# Substitutions in a nanobody designed against flavodoxin

The target is a bacterial flavodoxin: MKIGLFYGTTSAATEEVANLIQENLESCEVELFDIYKEPLEKISEFENIIIGCPTWDIGLLQEDWRSKFDELDSIDFSNKKVAYFGCGDQHVYSGTFLDALGTLEEKITAKGGSTIGLWPVDGYSFDYSKAQKDDKFVGLGIDNDNEPELTEERVEAWCKQIESEFA

The starting nanobody, numbered sequentially and not by an antibody scheme: QVQLVESGGGLVQPGGSLRLSCAASGFTIEDSPMTWVRQAPGKGPEWIAVIFSDGYTERTDSTKGRFTISRDNAKNTLYLQMTSLKPEDTALYYCAKPDDGSSFLSYPYRGPGTQVTVSS

Backbone model:
Amino acid sequence: MKIGLFYGTTSAATEEVANLIQENLESCEVELFDIYKEPLEKISEFENIIIGCPTWDIGLLQEDWRSKFDELDSIDFSNKKVAYFGCGDQHVYSGTFLDALGTLEEKITAKGGSTIGLWPVDGYSFDYSKAQKDDKFVGLGIDNDNEPELTEERVEAWCKQIESEFA
Amino acid sequence: QVQLVESGGGLVQPGGSLRLSCAASGFTIEDSPMTWVRQAPGKGPEWIAVIFSDGYTERTDSTKGRFTISRDNAKNTLYLQMTSLKPEDTALYYCAKPDDGSSFLSYPYRGPGTQVTVSS
Repeated sequence: MKIGLFYGTTSAATEEVANLIQENLESCEVELFDIYKEPLEKISEFENIIIGCPTWDIGLLQEDWRSKFDELDSIDFSNKKVAYFGCGDQHVYSGTFLDALGTLEEKITAKGGSTIGLWPVDGYSFDYSKAQKDDKFVGLGIDNDNEPELTEERVEAWCKQIESEFA
Repeated sequence: QVQLVESGGGLVQPGGSLRLSCAASGFTIEDSPMTWVRQAPGKGPEWIAVIFSDGYTERTDSTKGRFTISRDNAKNTLYLQMTSLKPEDTALYYCAKPDDGSSFLSYPYRGPGTQVTVSS
């Protein structure tokens, strides 16, 4: 199974999670794209997509995603399954936890994308998230500031889930 | 080594103005988004504004447009122009270099802060 993983990173933390996801999807051919270095139109080459974006401060998109956000309008996501992940701080930024995932998912779904990899909000402590739909986030939330010990097991469980959902 | 040092705080009367400065070293300020955050006594951090590498800015609605972020790339310095200051603006003001989803107050990517006190 061929998967394109597209991520934006400022301090490499999101890149490190992207590498961990690739390692946990060993039976898949996962190709990593740092959207700073690579054009977004590469998304058109894949039917199975993973999107990585940290939520920064008050719910902002990471800078590379912000600058390329409008380029998503020219991509047809019909017939594409899209999974989302991102870093955030559920305590300090509890009112905007993982908002970047909600922003990207909303845009991509409007272009025809099918969201997979919904992840339970159970086990997180936050006030509000644009990424929350009922009892699930639209993607995997990683909190290396408050819960770094949970990152590996969350990624492992999520990867098993999305591998099944891509199939 | 990344280092940020804020200055320009002080005691000012309501309605007054201040310009905060943040001298950056160890990196080129133009190549990174930069932010201002404040923390009043006994309160959590409150984000104020960000300037992105391309010069685009965003700011919090809570200051009602009274604060403007800018930079001087030649001096490697970030600024916050504050006008129409109110007692509720009394806080320790920090500049920070953002990180992926991390709290910037807990990392060395922020300065020690400069105190702004608005009192008659």

Nothing here comes from a binding measurement; every structure and outcome is predicted.

1. The first mutant is S53A/F104L, with the starting design as the baseline. Binder S53 in CDR2 hydrogen-bonds to target E63 through both side chain and backbone, while F104 in CDR3 only grazes target D57 and Y93. Against flavodoxin, this form is predicted to perform worse than the baseline. It has no reliable bound model. Losing the serine hydroxyl may matter, but the two effects cannot be separated.

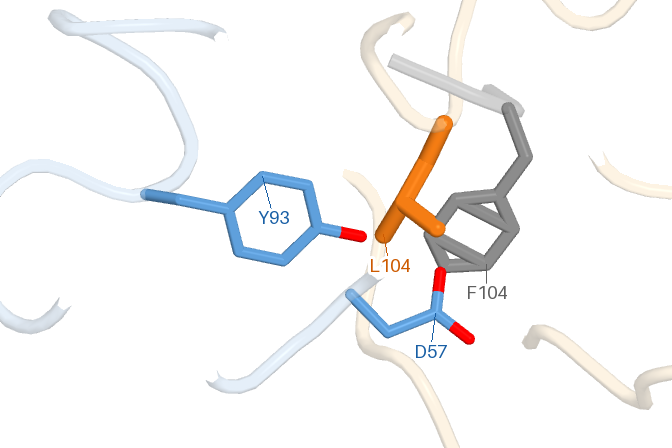
F104L beside target D57 and Y93, with the old side chain gray, the new one orange and target residues blue, as in all close-ups. Only one of the repeated predictions is pictured each time, with dashes for its possible hydrogen bonds; the description keeps to bonds found in a majority of the models.

2. D99I changes a CDR3 aspartate that rests against target S11 and hydrogen-bonds to it, while its backbone bonds to target W56. The substitution is predicted to leave binding about as it is, and it is not kept. I99 still lies against S11 but makes neither hydrogen bond, suggesting that those bonds contribute little net benefit here.

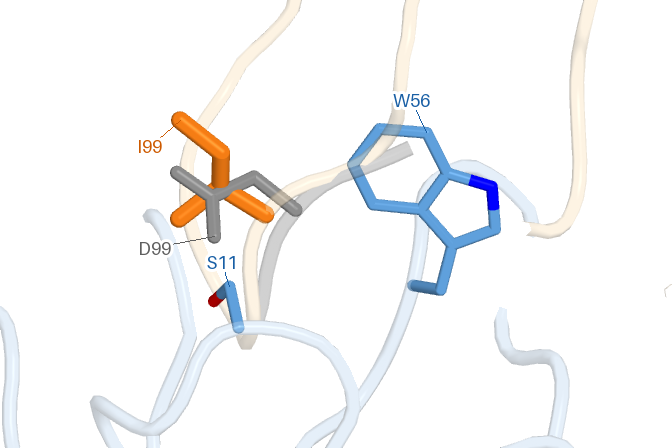
D99I with target S11 and W56.

3. S103D puts a carboxylate on a CDR3 residue that contacts target V92 and bonds through its backbone to target D145. Should it be made, recognition is expected to deteriorate, so S103 stays. The mutant cannot be placed on the target with confidence. One plausible cause is repulsion from D145, since a neutral serine tolerates an acidic neighbour more easily than aspartate does.

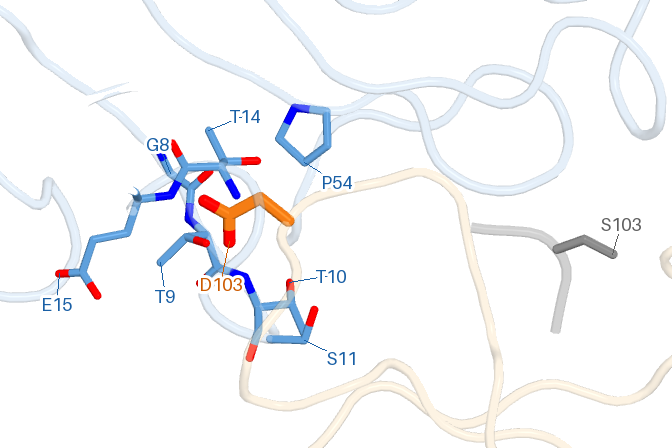
S103D overlaid on the baseline pose, with target G8, T9, T10, S11, T14, E15 and P54.

4. D100S shortens a well-connected CDR3 residue. Binder D100 hydrogen-bonds to the side chains of target T9, T10 and T14 and to the backbone of T10 and T14, and its own backbone bonds to target S11. Versus the baseline, the mutant is predicted to be the weaker binder. No dependable complex emerges. This target loop offers hydroxyls and backbone amides that suit an anion, and serine probably cannot satisfy them as a carboxylate does.

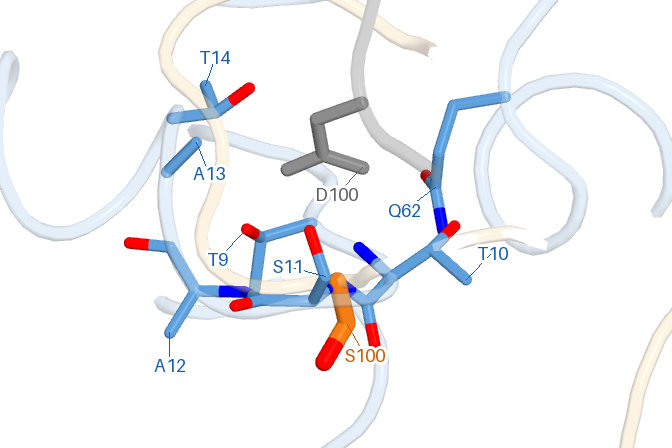
D100S overlaid on the baseline pose, with target T9 through T14 and Q62.

5. D54Y/D100L replaces two binder aspartates: D54 in CDR2 forms a salt bridge with target R66, and D100 engages the target's threonine-rich loop. In the prediction, this form performs worse than the baseline. Its binding geometry is uncertain. Leucine's side chain cannot accept hydrogen bonds and tyrosine cannot form the salt bridge, so either loss could be responsible.

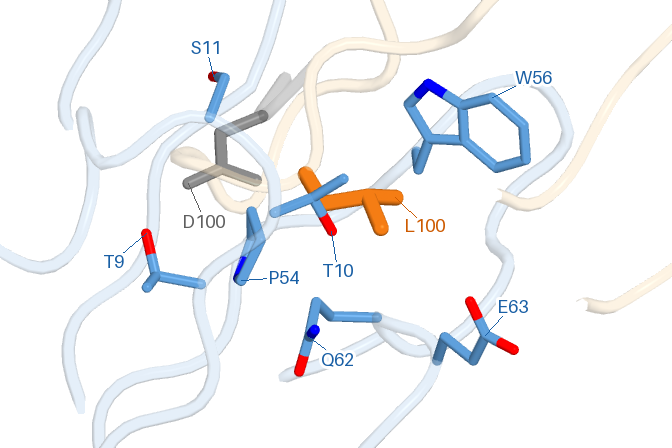
D100L overlaid on the baseline pose, with target residues including T9, T10, S11 and W56.

6. V50W enlarges a CDR2 valine that lies against target W56. This substitution is computed to weaken binding, and the valine stays. There is no trustworthy pose to inspect, but the likely problem is space: a compact hydrophobic group fits beside the target's indole, where a second indole may not.

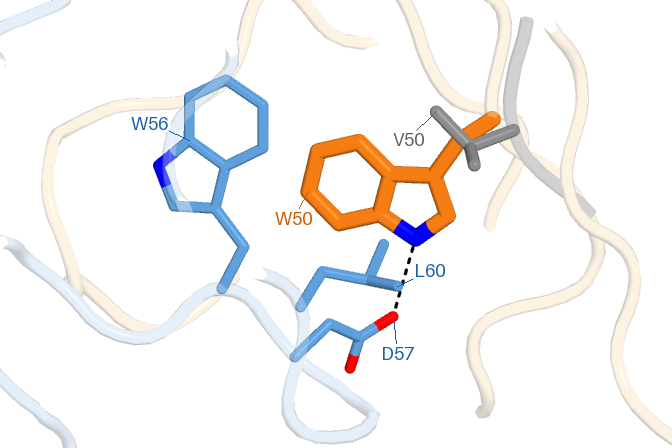
V50W with target W56, D57 and L60.

7. Y56E/S103R introduces two charges. Binder Y56 in CDR2 leans on target R66, and binder S103 sits by target V92 and D145. With both substitutions made, recognition is predicted to deteriorate. The model settles on no clear arrangement. Each new charge has an opposite charge nearby on the target, so simple charge matching seems insufficient; arginine may be too bulky at 103, though the pair does not isolate that.

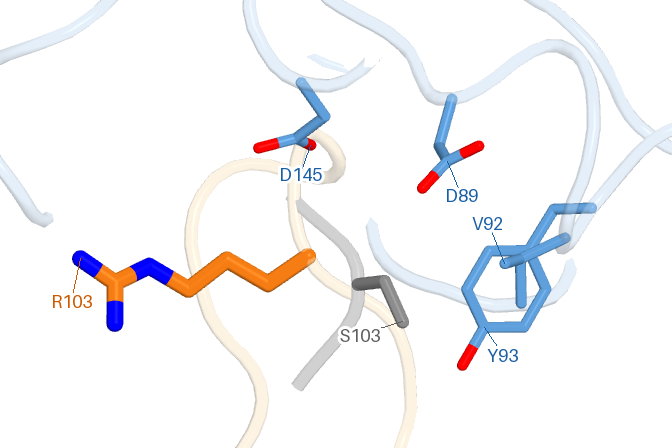
S103R with target D89, V92, Y93 and D145.

8. P98G/D100G removes two CDR3 side chains, the proline touching target W56 and the aspartate bonded to target T9, T10 and T14. The mutant is expected to bind more weakly than the baseline. Its contacts cannot be assigned reliably. Besides giving up those interactions, two glycines probably make the loop more flexible and more costly to order.

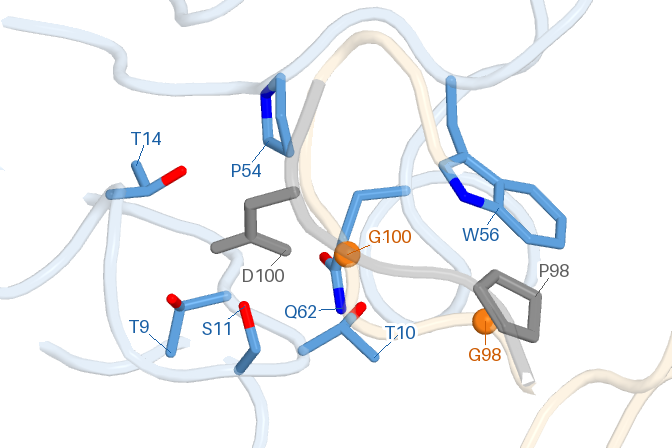
P98G/D100G overlaid on the baseline pose, with target residues including T9, T10, T14 and W56.

9. Y56I exchanges the binder tyrosine lying against target R66 for a smaller, branched side chain. This form is predicted to perform on a par with the baseline, which keeps its tyrosine. I56 hardly reaches R66, so close contact between the ring and the arginine appears dispensable.

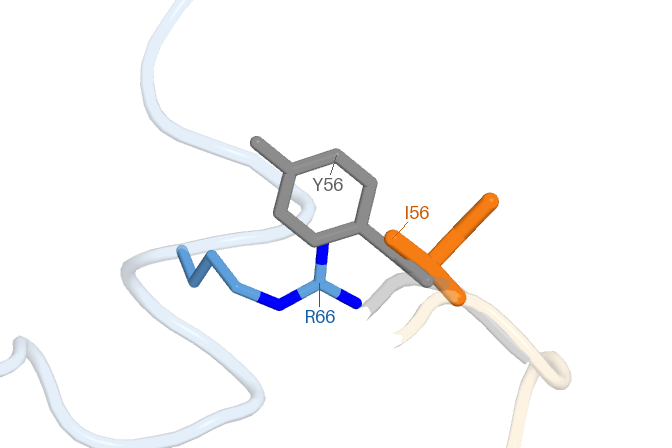
Binder Y56I with target R66.

10. S103F places an aromatic ring at the CDR3 position next to target V92 and D145. The substitution weakens modelled binding. No convincing complex is obtained. With aspartate, phenylalanine and, in a double mutant, arginine all faring poorly, the simplest shared explanation is that this position needs something as small as serine.

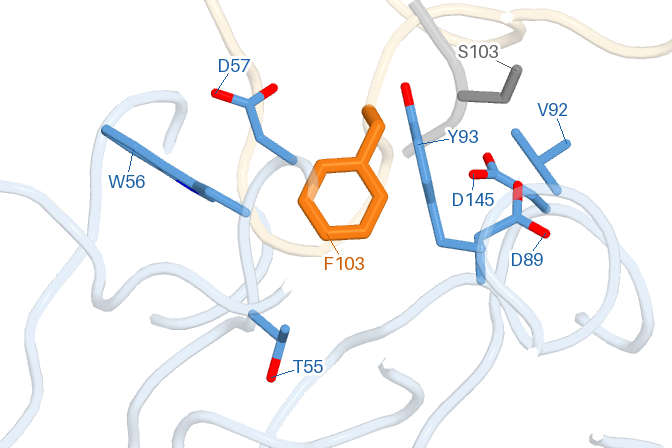
S103F with target residues including W56, D89, V92, Y93 and D145.

11. F52M changes a CDR2 phenylalanine that rests on target E63 and R66. Should it be made, recognition is expected to continue about unaltered, so the baseline stands. M52 retains both contacts and also reaches target W56. A flexible nonpolar chain can apparently cover this patch about as well as the ring.

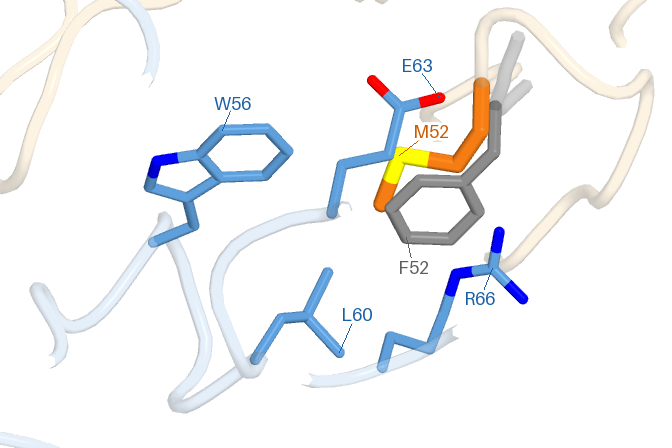
F52M with target W56, L60, E63 and R66.

12. P33A/S53R alters CDR1 and CDR2 together. Binder P33 touches target W56 and E63, and binder S53 hydrogen-bonds to E63. Versus the baseline, this mutant is predicted to be the stronger binder, and it becomes the new baseline. A33 keeps only the W56 contact. R53 preserves the backbone bond to E63, lies against target Y36 and forms salt bridges with target E63 and D64. A long cation reaching this acidic pair is an attractive explanation, although P33A may also contribute.

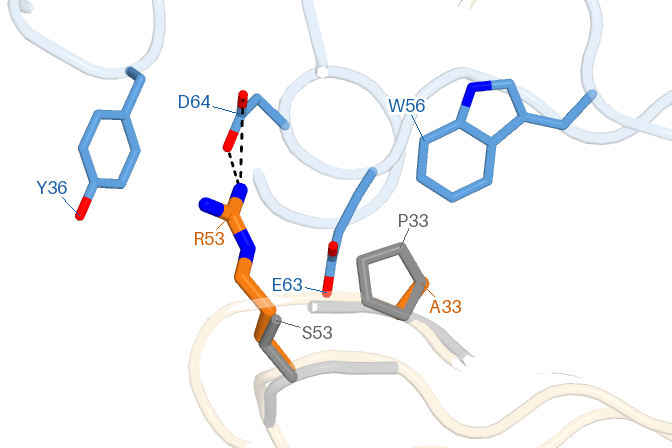
P33A/S53R with target Y36, W56, E63 and D64.

13. D99I is now made on the P33A/S53R baseline, where binder D99 has just its hydrogen bond to target S11. This form is predicted to perform far better and is carried forward. I99 only brushes target S11, A13 and W56. Elsewhere, binder E58 gains contact with target L60, and binder D100 gains a hydrogen bond to W56. The binder also loses the contact of F52 with target R66, the bond from D100 to the target T14 backbone, and the bond from Y107 to target D57. The interface may be reseating, but these trades do not explain so large a gain. The same substitution was neutral in mutant 2, so its effect appears to depend on the background.

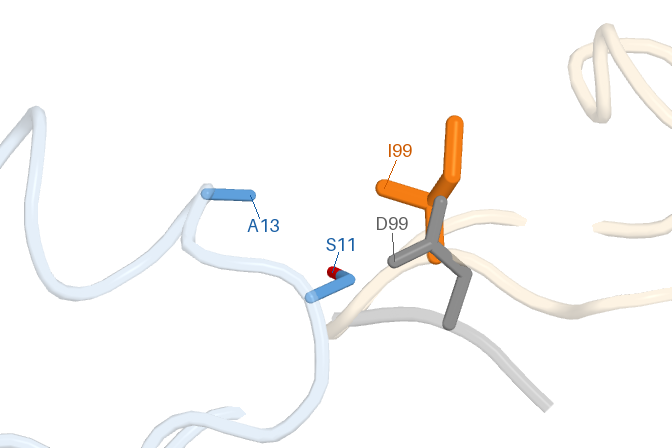
D99I with target S11 and A13.

14. R53A/S106E changes the binder arginine paired with target E63 and D64, along with a CDR3 serine that hydrogen-bonds to target D145. Together they are predicted to weaken binding greatly, and neither is kept. The bound arrangement is unresolved. Removing salt bridges at one acidic patch while bringing a negative charge to another could hurt at both sites.

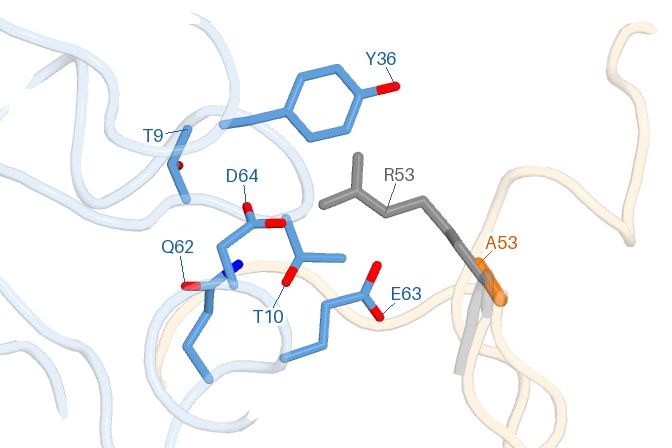
R53A with target residues including Y36, Q62, E63 and D64.

15. F52Y adds a hydroxyl to the binder ring that now contacts target W56 and E63. If it is made, predicted recognition deteriorates, so F52 stays. Y52 keeps both contacts and adds target R66. Binder E58 loses target L60, and binder D100 loses its W56 bond and S11 packing while gaining target A13 and the T14 backbone; binder I99 settles against S11. This partly reverses the shifts in mutant 13. Since methionine was tolerated on the earlier baseline, the extra hydroxyl may be what disturbs the fit.

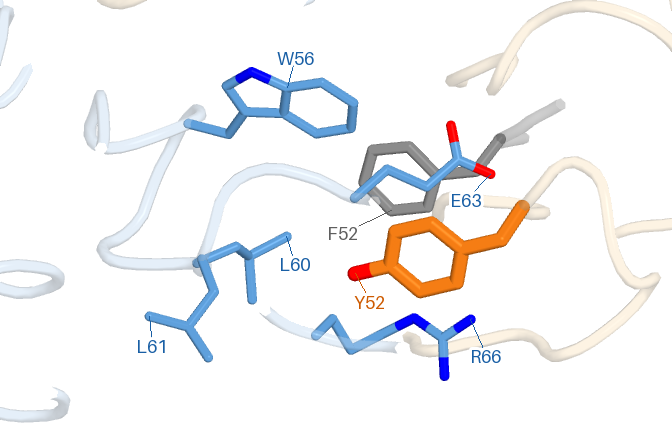
F52Y with target W56, L60, L61, E63 and R66.

16. A33I enlarges the CDR1 alanine that touches target W56. Compared with the baseline, this mutant is predicted to be a much weaker binder and is dropped. It yields no credible pose. Proline and alanine are both accommodated here, which suggests that the larger, beta-branched isoleucine crowds the tryptophan.

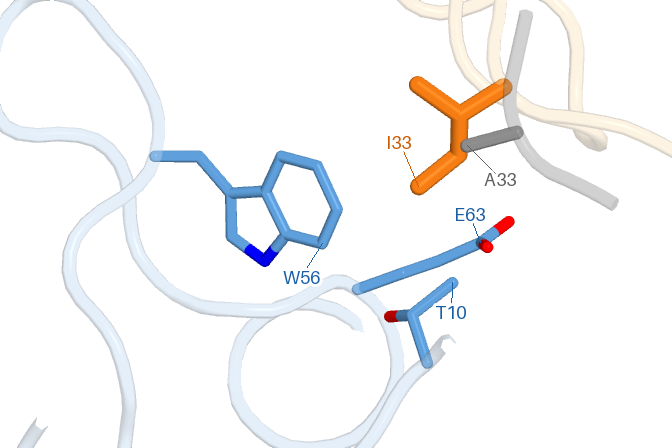
A33I with target T10, W56 and E63.

17. T35E changes a CDR1 threonine that has no consistent contact with the target. This form is predicted to perform far better than the baseline and replaces it. Binder D100 regains its bond to the target T14 backbone, and binder S103 gains a hydrogen bond to target D145. E35 itself sits near target D57, a like-charge pairing that would ordinarily be unfavorable. Its own contacts therefore do not explain the result; an indirect effect on CDR3 is one possibility.

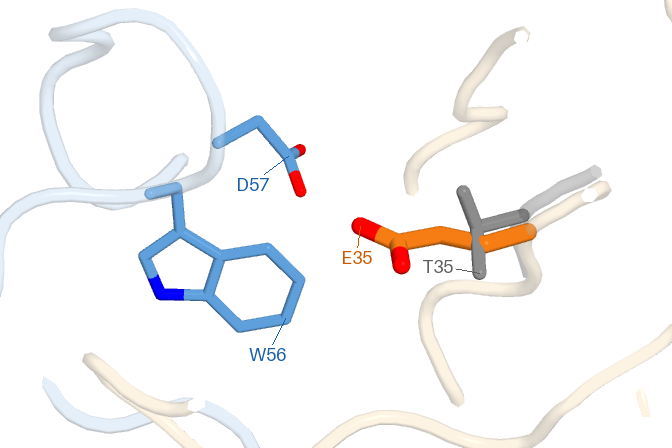
T35E with target W56 and D57.

18. R53A, made alone, truncates the binder arginine that contacts target Y36 and bridges to target E63 and D64. The substitution is computed to weaken binding, so the arginine stays. A53 makes only slight contact with E63, and binder D100 loses its bond to the target T14 backbone. This supports a contribution from the arginine side chain itself, probably through its salt bridges.

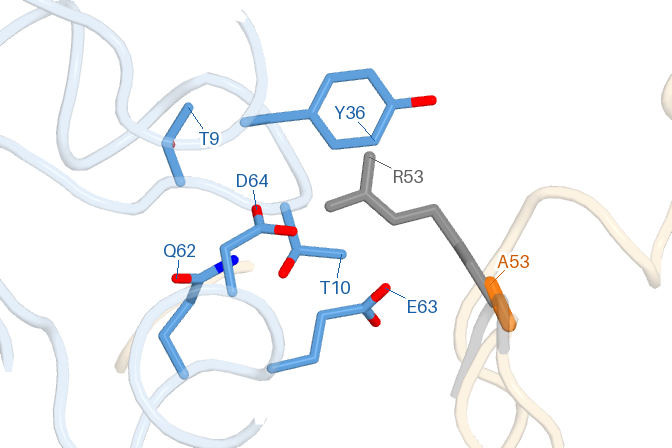
R53A with target T9, T10, Y36, Q62, E63 and D64.

The best design overall is mutant 17, which carries P33A/T35E/S53R/D99I. Its interface is modelled with confidence, and it is predicted to bind far better than the starting nanobody.

Its sequence: QVQLVESGGGLVQPGGSLRLSCAASGFTIEDSAMEWVRQAPGKGPEWIAVIFRDGYTERTDSTKGRFTISRDNAKNTLYLQMTSLKPEDTALYYCAKPIDGSSFLSYPYRGPGTQVTVSS

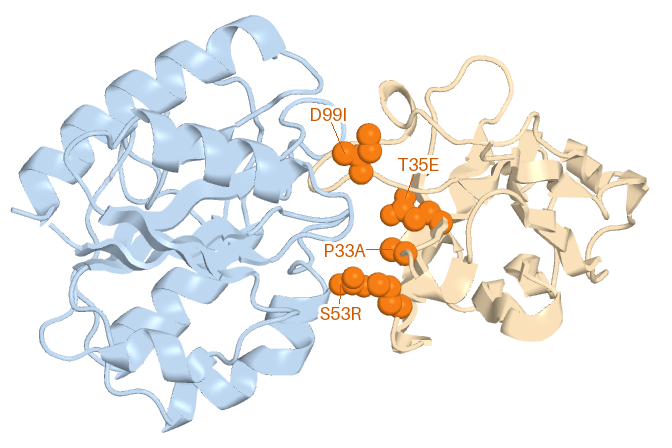
The final complex, with flavodoxin pale blue, the nanobody pale orange and the side chains that differ from the start as orange spheres.

Against this target, the predictions favor an aspartate at binder position 100, accepting hydrogen bonds from the loop around target T9, T10 and T14. Every mutant lacking it fares worse, although only D100S tests it alone. They also favor arginine at binder 53, facing target E63 and D64, and a small serine at binder 103, which joins binder S102 and S106 in bonding to target D145.

Around target W56, the predictions favor compact binder residues, A33 and V50, together with a nonpolar side chain at 52. Binder P98 also touches that tryptophan and binder D54 pairs with target R66, but neither is tested alone. Binder 56 is more forgiving, accepting isoleucine for tyrosine. The largest predicted gains come from binder I99 and E35, whose direct contacts explain little, so both need rechecking in any other background.

The binder changes that the predictions argue against are added bulk at 33, 50 or 103, a negative charge at 103, tyrosine at 52, and removal of the charged side chains at 53 and 100.